The target is a response regulatory domain-containing protein from Alphaproteobacteria.

Target sequence: MRDLIRSSYTSKVLHPVMPQTRKILVVEDNDFVRMQIVRYLIDAGYEVIEATDGSSAQEVLSSQVALIVLDVRMTPIDGFEFIKIVRGRDTRIPIILVTGDQNPDLLNEASKWNVSAVLMKPVHKDRLVKMVERAIGQTEKIR

Starting minibinder: SEEEERELLQKAYSLLIGEINDIEELLKEEKEILKEAKKTGDKKLYKKLKKVFKVNRKIVRKKQREAKKNEKKLLQ

Structure prediction before any mutation:
């Protein structure tokens, strides 16, 4: 019994699985902030798709996107309109919101949407990568 | 089928529990930063982070309510 369990559990029966695409969509209109976030995620081993607004983000959103990092004050479409579009497509893609200056109404609006967390700018590498890893890990368990 | 529905509900519950735990860890970290900001007199940082903390707390409380609702359905 012990040997059968160990044999069925061992890595010799597990072929190397092609890495699932772990693309992160970063939506941020400020070039410096976006470059910084992208660098953090690439350094952590993620492939990153960039967008500067909600319209371009919609065009590149695909089933390969495992998580969205989103600035809530984008123009011409604000971040909450983009969240509505994402959730209308019946996806549970984790969304991490980033924000610099807080309008209380905008922050209260964030609590109405199924988002993973809100992070204050400046975005710190360790906190961002930790939240991204945890959020993606949770959805991979549900697959 | 009824079994497929129960399996989906269990997966949704498990996801909620994991998300709750992740946000609770973030809240712990934010609380420590708030204490430090108050101690150093950085009123601008304190005020900004306090607003973010309140939003994250609302997010976790909403997920907790949803998890409790799912748990009740699983027990039926």
């Amino acid at each position: 019994m012990r040997d059968l369990i160990r044999s069925s559990y061992t890595s010799k029966v597990l072929h190397p699985v092609m890495p699932q695409t772990r693309k992160i969509l970063v939506v941020e209109d400020n070039d410096f902030v976006r470059m910084q976030i992208v660098r953090y995620l690439i350094d952590a081993g993620y492939e990153v798709i960039e967008a500067t607004d909600g319209s371009s983000a919609q065009e590149v959103l695909s089933s390969q996107v495992a998580l969205i990092v989103l600035d809530v004050r984008m123009t011409p479409i604000d971040g909450f309109e983009f969240i509505k579009i994402v959730r209308g497509r019946d996806t549970r893609i984790p969304i991490i919101l980033v924000t610099g200056d807080q309008n209380p109404d905008l922050l209260n609006e964030a609590s109405k949407w199924n988002v993973s967390a809100v992070l204050m700018k400046p975005v710190h590498k360790d906190r961002l990568v930790k939240m991204v890893e945890r959020a993606i890990g949770q959805t991979e368990k549900i697959r | 089928s009824e079994e497929e529905e129960r399996e989906l509900l269990q997966k949704a519950y498990s996801l909620l529990i994991g998300e709750i735990n992740d946000i609770e860890e973030l809240l712990k970290e934010e609380k420590e930063i708030l204490k430090e900001a108050k101690k150093t007199g950085d009123k601008k940082l304190y005020k900004k982070l306090k607003k973010v903390f309140k939003v994250n707390r609302k997010i976790v409380r909403k997920k907790q309510r949803e998890a409790k609702k799912n748990e009740k359905k699983l027990l039926q």

All structures and binding outcomes here are predictions from computed models, not measurements.

## Mutant 1: D22L/E30F

On the binder's first helix, D22 lay against target R134 and hydrogen-bonded to Q138, while E30 only grazed V118 and R127. The calculation strongly disfavored the mutant, and the starting design remained the reference. No reliable bound arrangement emerged. Replacing acids with hydrophobic groups beside arginines probably suited this surface poorly, though neither mutation could be singled out.

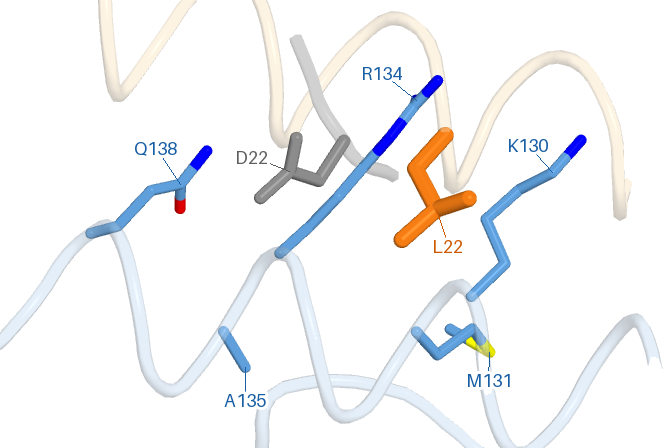
D22L near target R134 and Q138, with the old side chain in gray, the new one in orange and target residues in blue. Throughout, dashed lines are the polar contacts of just the one model drawn; only those that persist from model to model count as bonds in the text.

## Mutant 2: K48R

K48, on the second helix, made only glancing contact with target G100, Q102 and M120. The modelled interaction got stronger, and this mutant became the reference. R48 formed a salt bridge with D101, rested against M120 and hydrogen-bonded to the K121 backbone. Arginine's longer reach and broad guanidinium group likely engaged partners that lysine had missed.

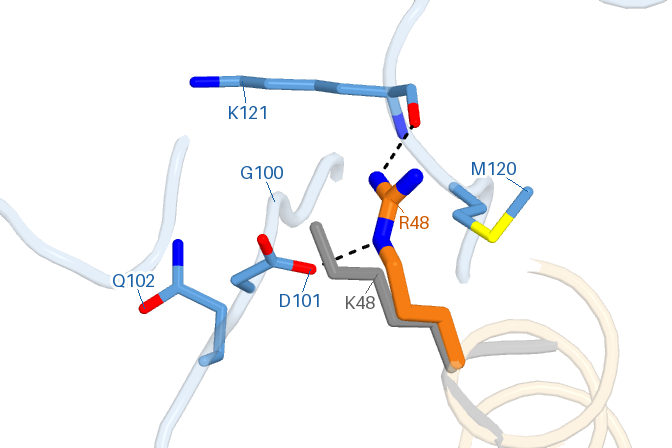
K48R with target D101, M120 and K121.

## Mutant 3: L15F/D22N

In the first helix, L15 sat against target Q138, T139 and I142, and D22 touched R134 and bonded to Q138. Together the mutations weakened the modelled interaction and were dropped. F15 kept T139 and I142, and N22 kept R134, but both lost Q138. That loss, or the removal of a negative charge beside R134, may have been the cost.

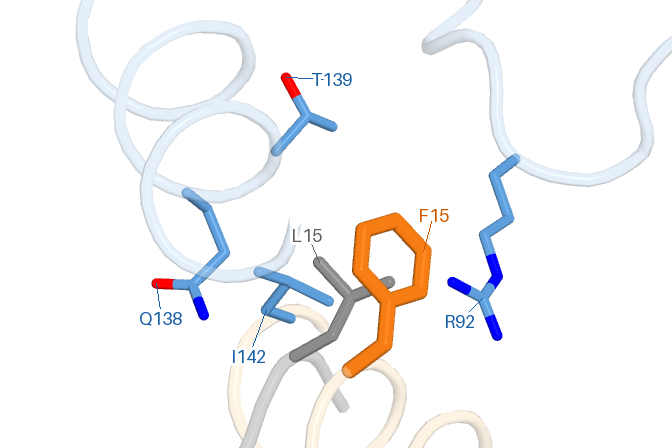
L15F with target Q138, T139 and I142.

## Mutant 4: R48E/V55N

Both sites lay on the second helix, where R48 engaged target D101, M120 and K121, and V55 met L107. This pair was heavily disfavored by the calculation, which could not place the binder with confidence. Glutamate would be expected to repel D101, and asparagine is a poor partner for leucine, so either could have contributed.

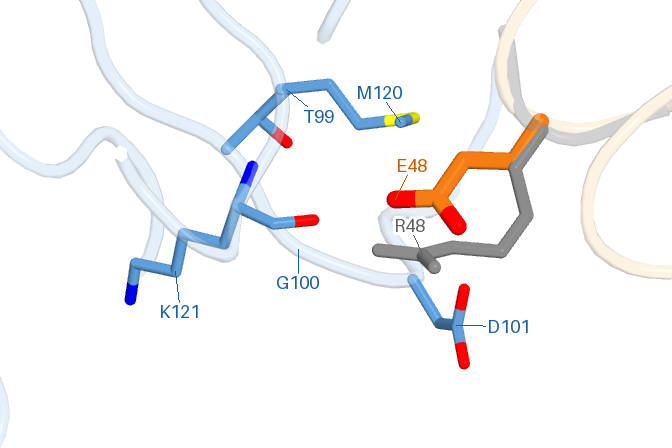
R48E, laid onto the reference's pose, near target D101, M120 and K121.

## Mutant 5: E19M/E29H

Binder E19 brushed target Q138, and E29, further along the first helix, formed salt bridges with R127 and K130. The modelled interaction became much weaker. M19 only skimmed the surface around Q138, and H29 found no lasting partner. The binder also shifted, losing hydrogen bonds from D22, R48 and K63, so the damage seemed to extend well beyond the mutated sites.

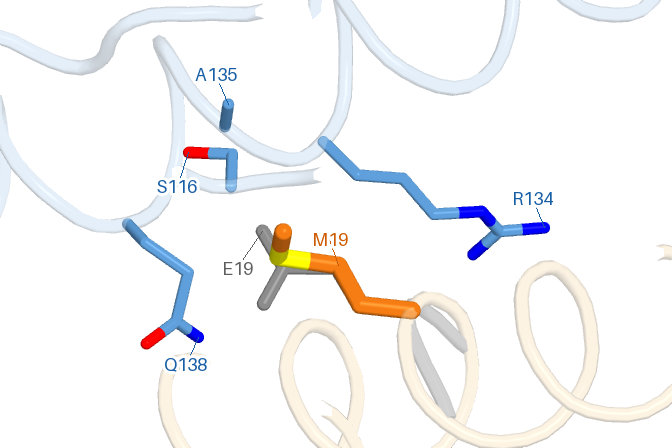
E19M, with the old binder laid onto the new pose, near target S116, R134, A135 and Q138.

## Mutant 6: K11F/V55F

K11, early in the first helix, lightly touched target I142, while V55 lay against L107. The calculation strongly disfavored the two phenylalanines and gave no trustworthy complex. A ring may have been too bulky for the space at position 55, but without a dependable structure that remained a guess.

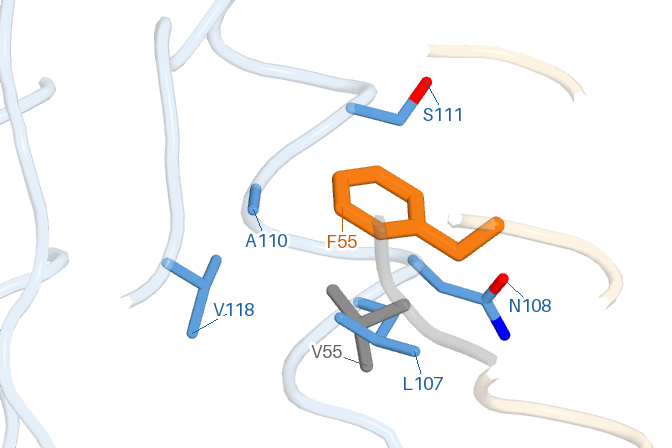
V55F near target L107, S111 and V118.

## Mutant 7: L15F/I33E

Binder L15 contacted target Q138, T139 and I142, and I33, on the same helix, was just within reach of R127. The modelled interaction strengthened, and both mutations entered the reference. F15 kept all of leucine's partners, and E33 added a salt bridge to R127. Since L15F had also appeared in a disfavored mutant, the new charge pair was the more tempting explanation, although this comparison did not isolate it.

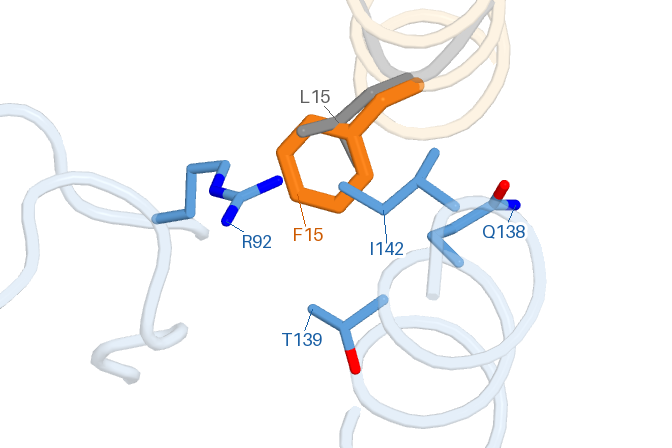
L15F beside target Q138, T139 and I142.

## Mutant 8: L26E/V52I

L26 in the first helix nestled against target L119, R127 and M131, and V52 in the second against V118 and M120. A much weaker modelled interaction resulted. E26 gained a salt bridge with R127 and kept M131 but lost L119, whereas I52 retained valine's partners. Binder K51 also lost its hydrogen bond to the Q102 backbone. Placing a charge on a hydrophobic patch probably cost more than the salt bridge returned.

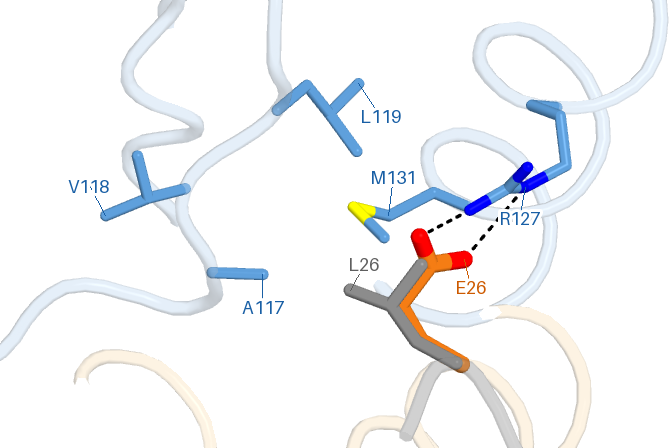
L26E with target L119, R127 and M131.

## Mutant 9: K11L/L45R

Binder K11 leaned on target I142, and L45, in the second helix, grazed M120. The calculation disfavored this mutant by a wide margin. L11 only brushed Y9 and I142, R45 had no steady partner, and binder I23, K51 and V55 each lost contact elsewhere. Neither new side chain appeared to replace what the old one had offered.

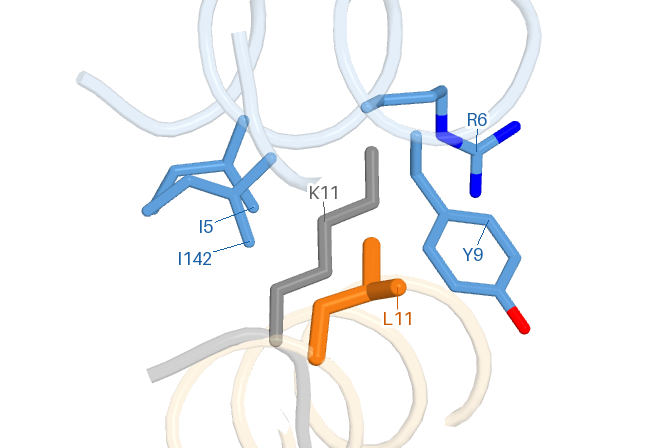
K11L near target Y9 and I142.

## Mutant 10: E33Q

Binder E33 formed a salt bridge with target R127. With glutamine in its place, the modelled interaction got weaker. Q33 held no stable contact, and binder E29 lost its bridge to K130, although D22 gained one to R134. Glutamine is nearly glutamate's shape but neutral, so this single mutation suggested that the charge at position 33 mattered.

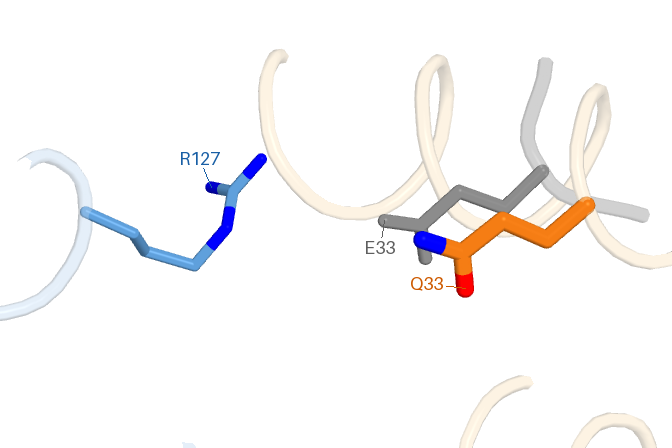
E33Q near target R127.

## Mutant 11: K11E

The binder's K11 rested on target I142. Reversing its charge was disfavored by the calculation. E11 made only marginal contact with I142, perhaps because glutamate has a shorter hydrocarbon stem than lysine to lay against it.

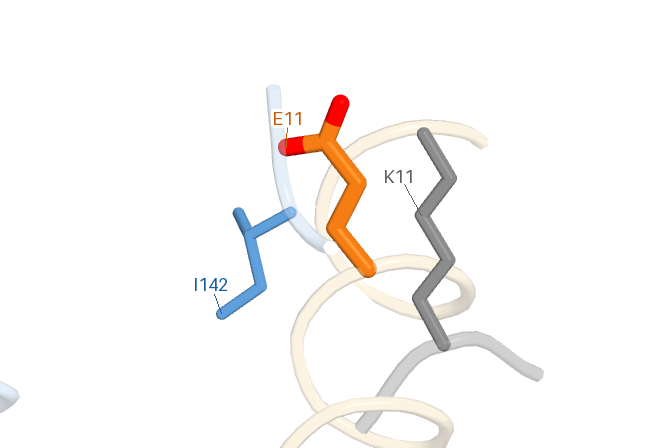
K11E near target I142.

## Mutant 12: E19S/K58L

Binder E19 skimmed target S116 and Q138, while K58, on the second helix, lay against S111. The modelled interaction weakened. S19 still grazed Q138, and L58 met L107 instead of S111. Binder K62 lost its hydrogen bond to the K112 backbone, and I23 lost S116. The new hydrophobic contact apparently did not make up for these losses.

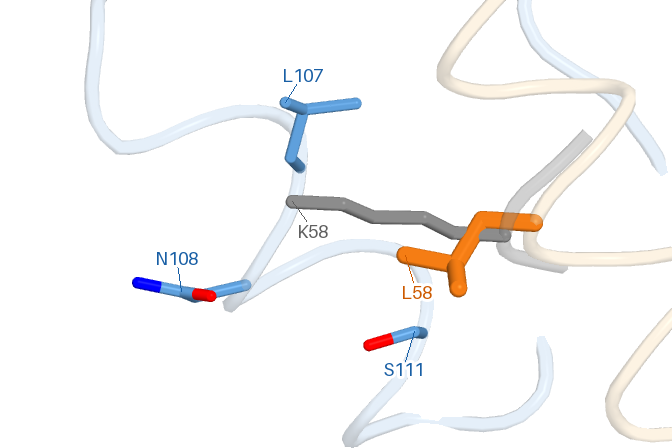
K58L with target L107, N108 and S111.

## Mutant 13: K11R/I59M

Binder K11 touched target I142, and I59, on the second helix, touched V115. The pair left the modelled interaction far weaker. R11 made little contact with I142, but M59 reached S111 and A117 as well as V115, and binder K62 gained a hydrogen bond to the S111 backbone. These contacts did not explain so large a drop.

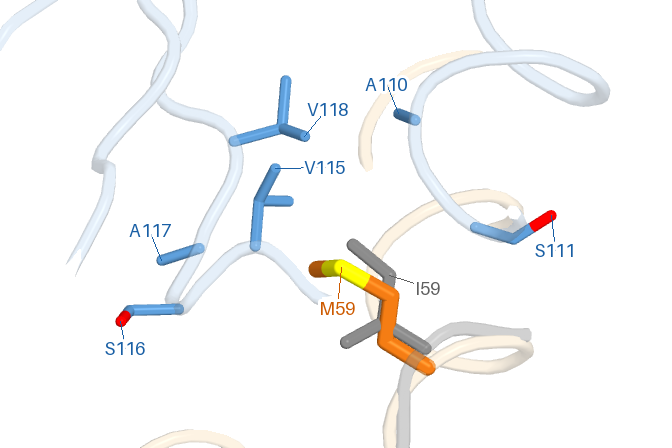
I59M with target S111, V115 and A117.

## Mutant 14: E29K

Binder E29 paired with the positive charges of target R127 and K130. The calculation came down strongly against lysine here. K29 lost the salt bridges and merely grazed R127, and new contacts from binder D22, R48 and K51 did not compensate. Bringing another positive charge to this basic patch was the likely problem.

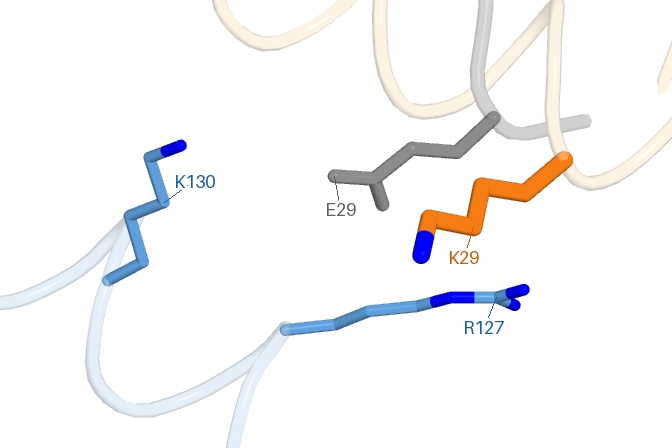
E29K near target R127 and K130.

## Mutant 15: G18Y/K62S

G18, in the first helix, lay at the edge of target Q138, and K62, in the second, hydrogen-bonded to the K112 backbone. The mutant's modelled interaction was weaker than the reference's. Y18 settled against Q138 and I142, but S62 had no steady partner, and binder K51 lost its bond to Q102. Serine was probably too short to replace lysine, which could have masked any benefit from tyrosine.

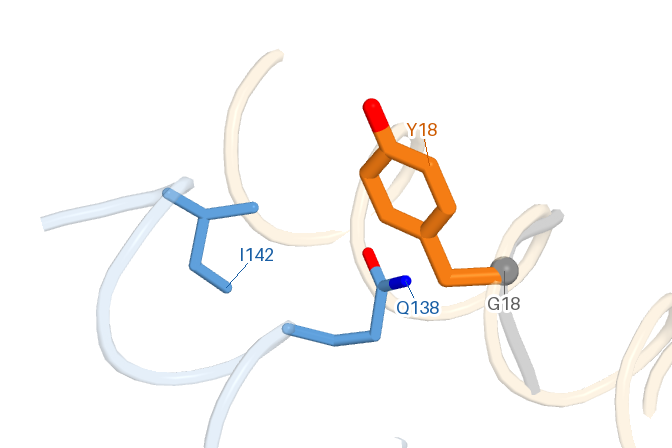
G18Y with target Q138 and I142.

## Mutant 16: D22S/E29R

Binder D22 lay against target R134, and E29 bridged to R127 and K130. This combination was disfavored by the calculation. S22 still touched R134, while R29 brought its positive charge close to R127 and K130. Repulsion there would fit the E29K result, though serine's share was unknown.

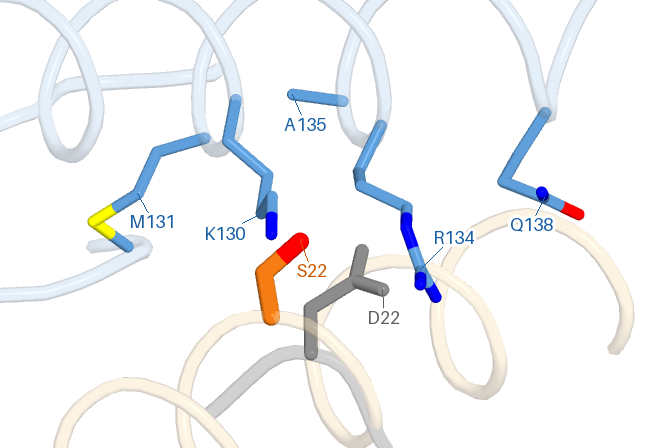
D22S with target R134 and Q138.

## Mutant 17: E29A/I59L

Binder E29 held its salt bridges to target R127 and K130, and I59 sat on V115. The modelled interaction was essentially unchanged, and the reference stayed. A29 only brushed R127, and L59 kept V115. Elsewhere, some contacts were lost, while binder S14 and E19 gained hydrogen bonds to Q138 and S116. The E29 bridges thus looked dispensable in this setting, perhaps because E33 was available to R127 or because the gains offset them.

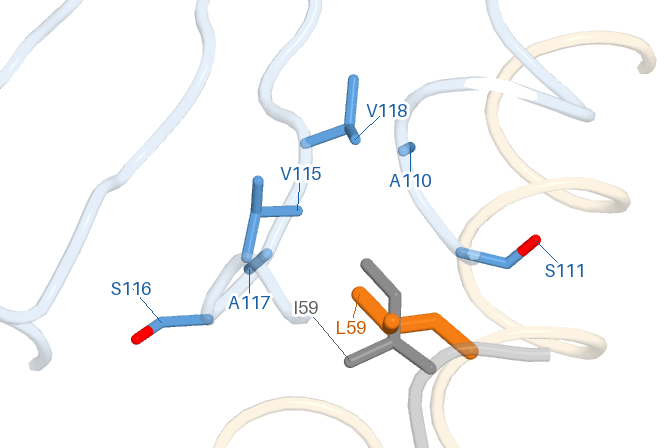
I59L with target S111, V115 and A117.

## Mutant 18: S14T/V60S

Neither S14, in the first helix, nor V60, in the second, had a lasting target contact. The calculation favored the mutant, which became the reference. T14 and S60 also stayed clear of the target. Binder I23 moved from S116 to A117 and K63 gained a hydrogen bond to the V115 backbone, while K51 and V55 lost contacts. A small adjustment of the helices was possible, but the contacts gave no clear cause.

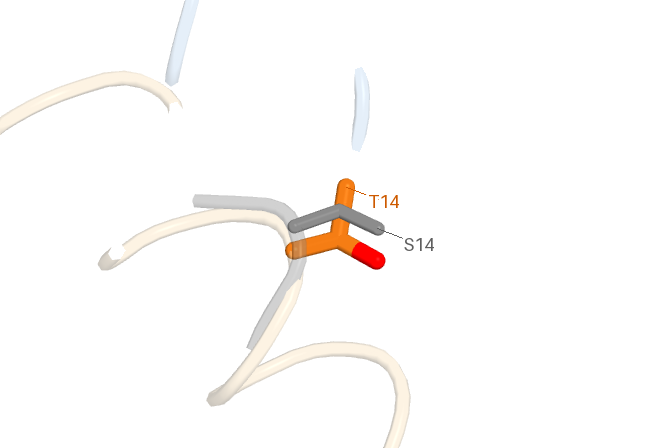
S14T, with no target residue close enough to be drawn.

## Mutant 19: E30R/E33D

Binder E30 grazed target V118 and R127, and E33 formed a salt bridge with R127. The modelled interaction got weaker, so neither mutation was kept. D33 preserved the bridge, but R30 pressed a like charge against R127. Binder E29 lost its bridge to R127, and L26 lost L119 and R127. The added arginine probably unsettled this patch, although the shorter acid may also have contributed.

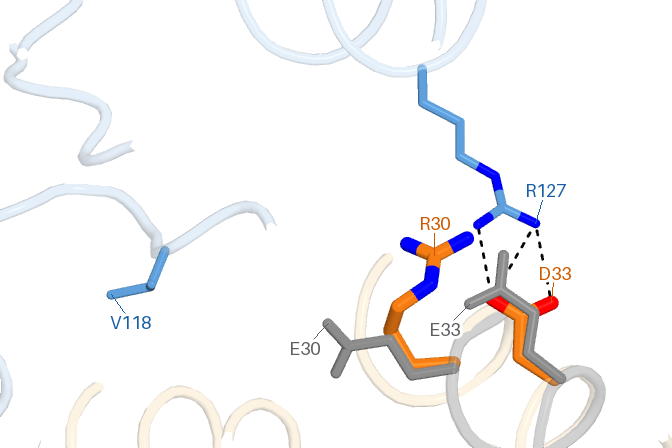
E30R/E33D with target V118 and R127.

## The final design

Mutant 18 was the best design overall, carrying S14T/L15F/I33E/K48R/V60S. Its modelled interaction was much stronger than the starting design's, and its interface was predicted with confidence.

Final sequence: SEEEERELLQKAYTFLIGEINDIEELLKEEKEELKEAKKTGDKKLYKRLKKVFKVNRKISRKKQREAKKNEKKLLQ

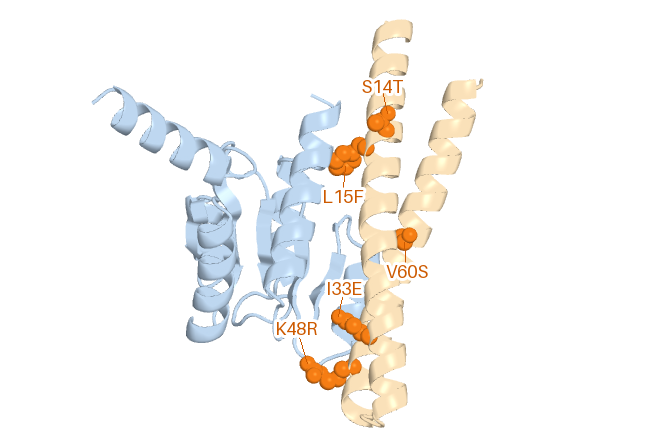
The whole final complex, with the target in pale blue, the binder in pale orange and side chains that differ from the start as orange spheres.

## What the predictions favored

The predictions favored a hydrophobic center with well-matched polar edges. In the final model, binder L26 covered target L119 and M131, L49 and V52 met M120, V55 met L107, I59 met V115, and I23 met A117. Mutants with a charge at position 26, or a polar or aromatic residue at 55, were strongly disfavored, though each carried a second mutation.

The clearest preferences, each backed by a single mutation, were arginine over lysine at binder position 48, beside target D101, M120 and K121, and glutamate over glutamine at 33, facing R127. Near R127 and K130, the calculation favored avoiding positive charge: position 29 accepted glutamate or, in one pairing, alanine, while every mutant with lysine or arginine at 29 or 30 fared worse.

Toward the target's C-terminus, the favored design placed phenylalanine at binder position 15 against Q138, T139 and I142, and aspartate at 22 beside R134 and Q138. No mutant that replaced K11, next to I142, was favored. Along the second helix, N56, K58, K62 and K63 supplied hydrogen bonds, mostly to the target's backbone, and the predictions gave no reason to trade these polar side chains away.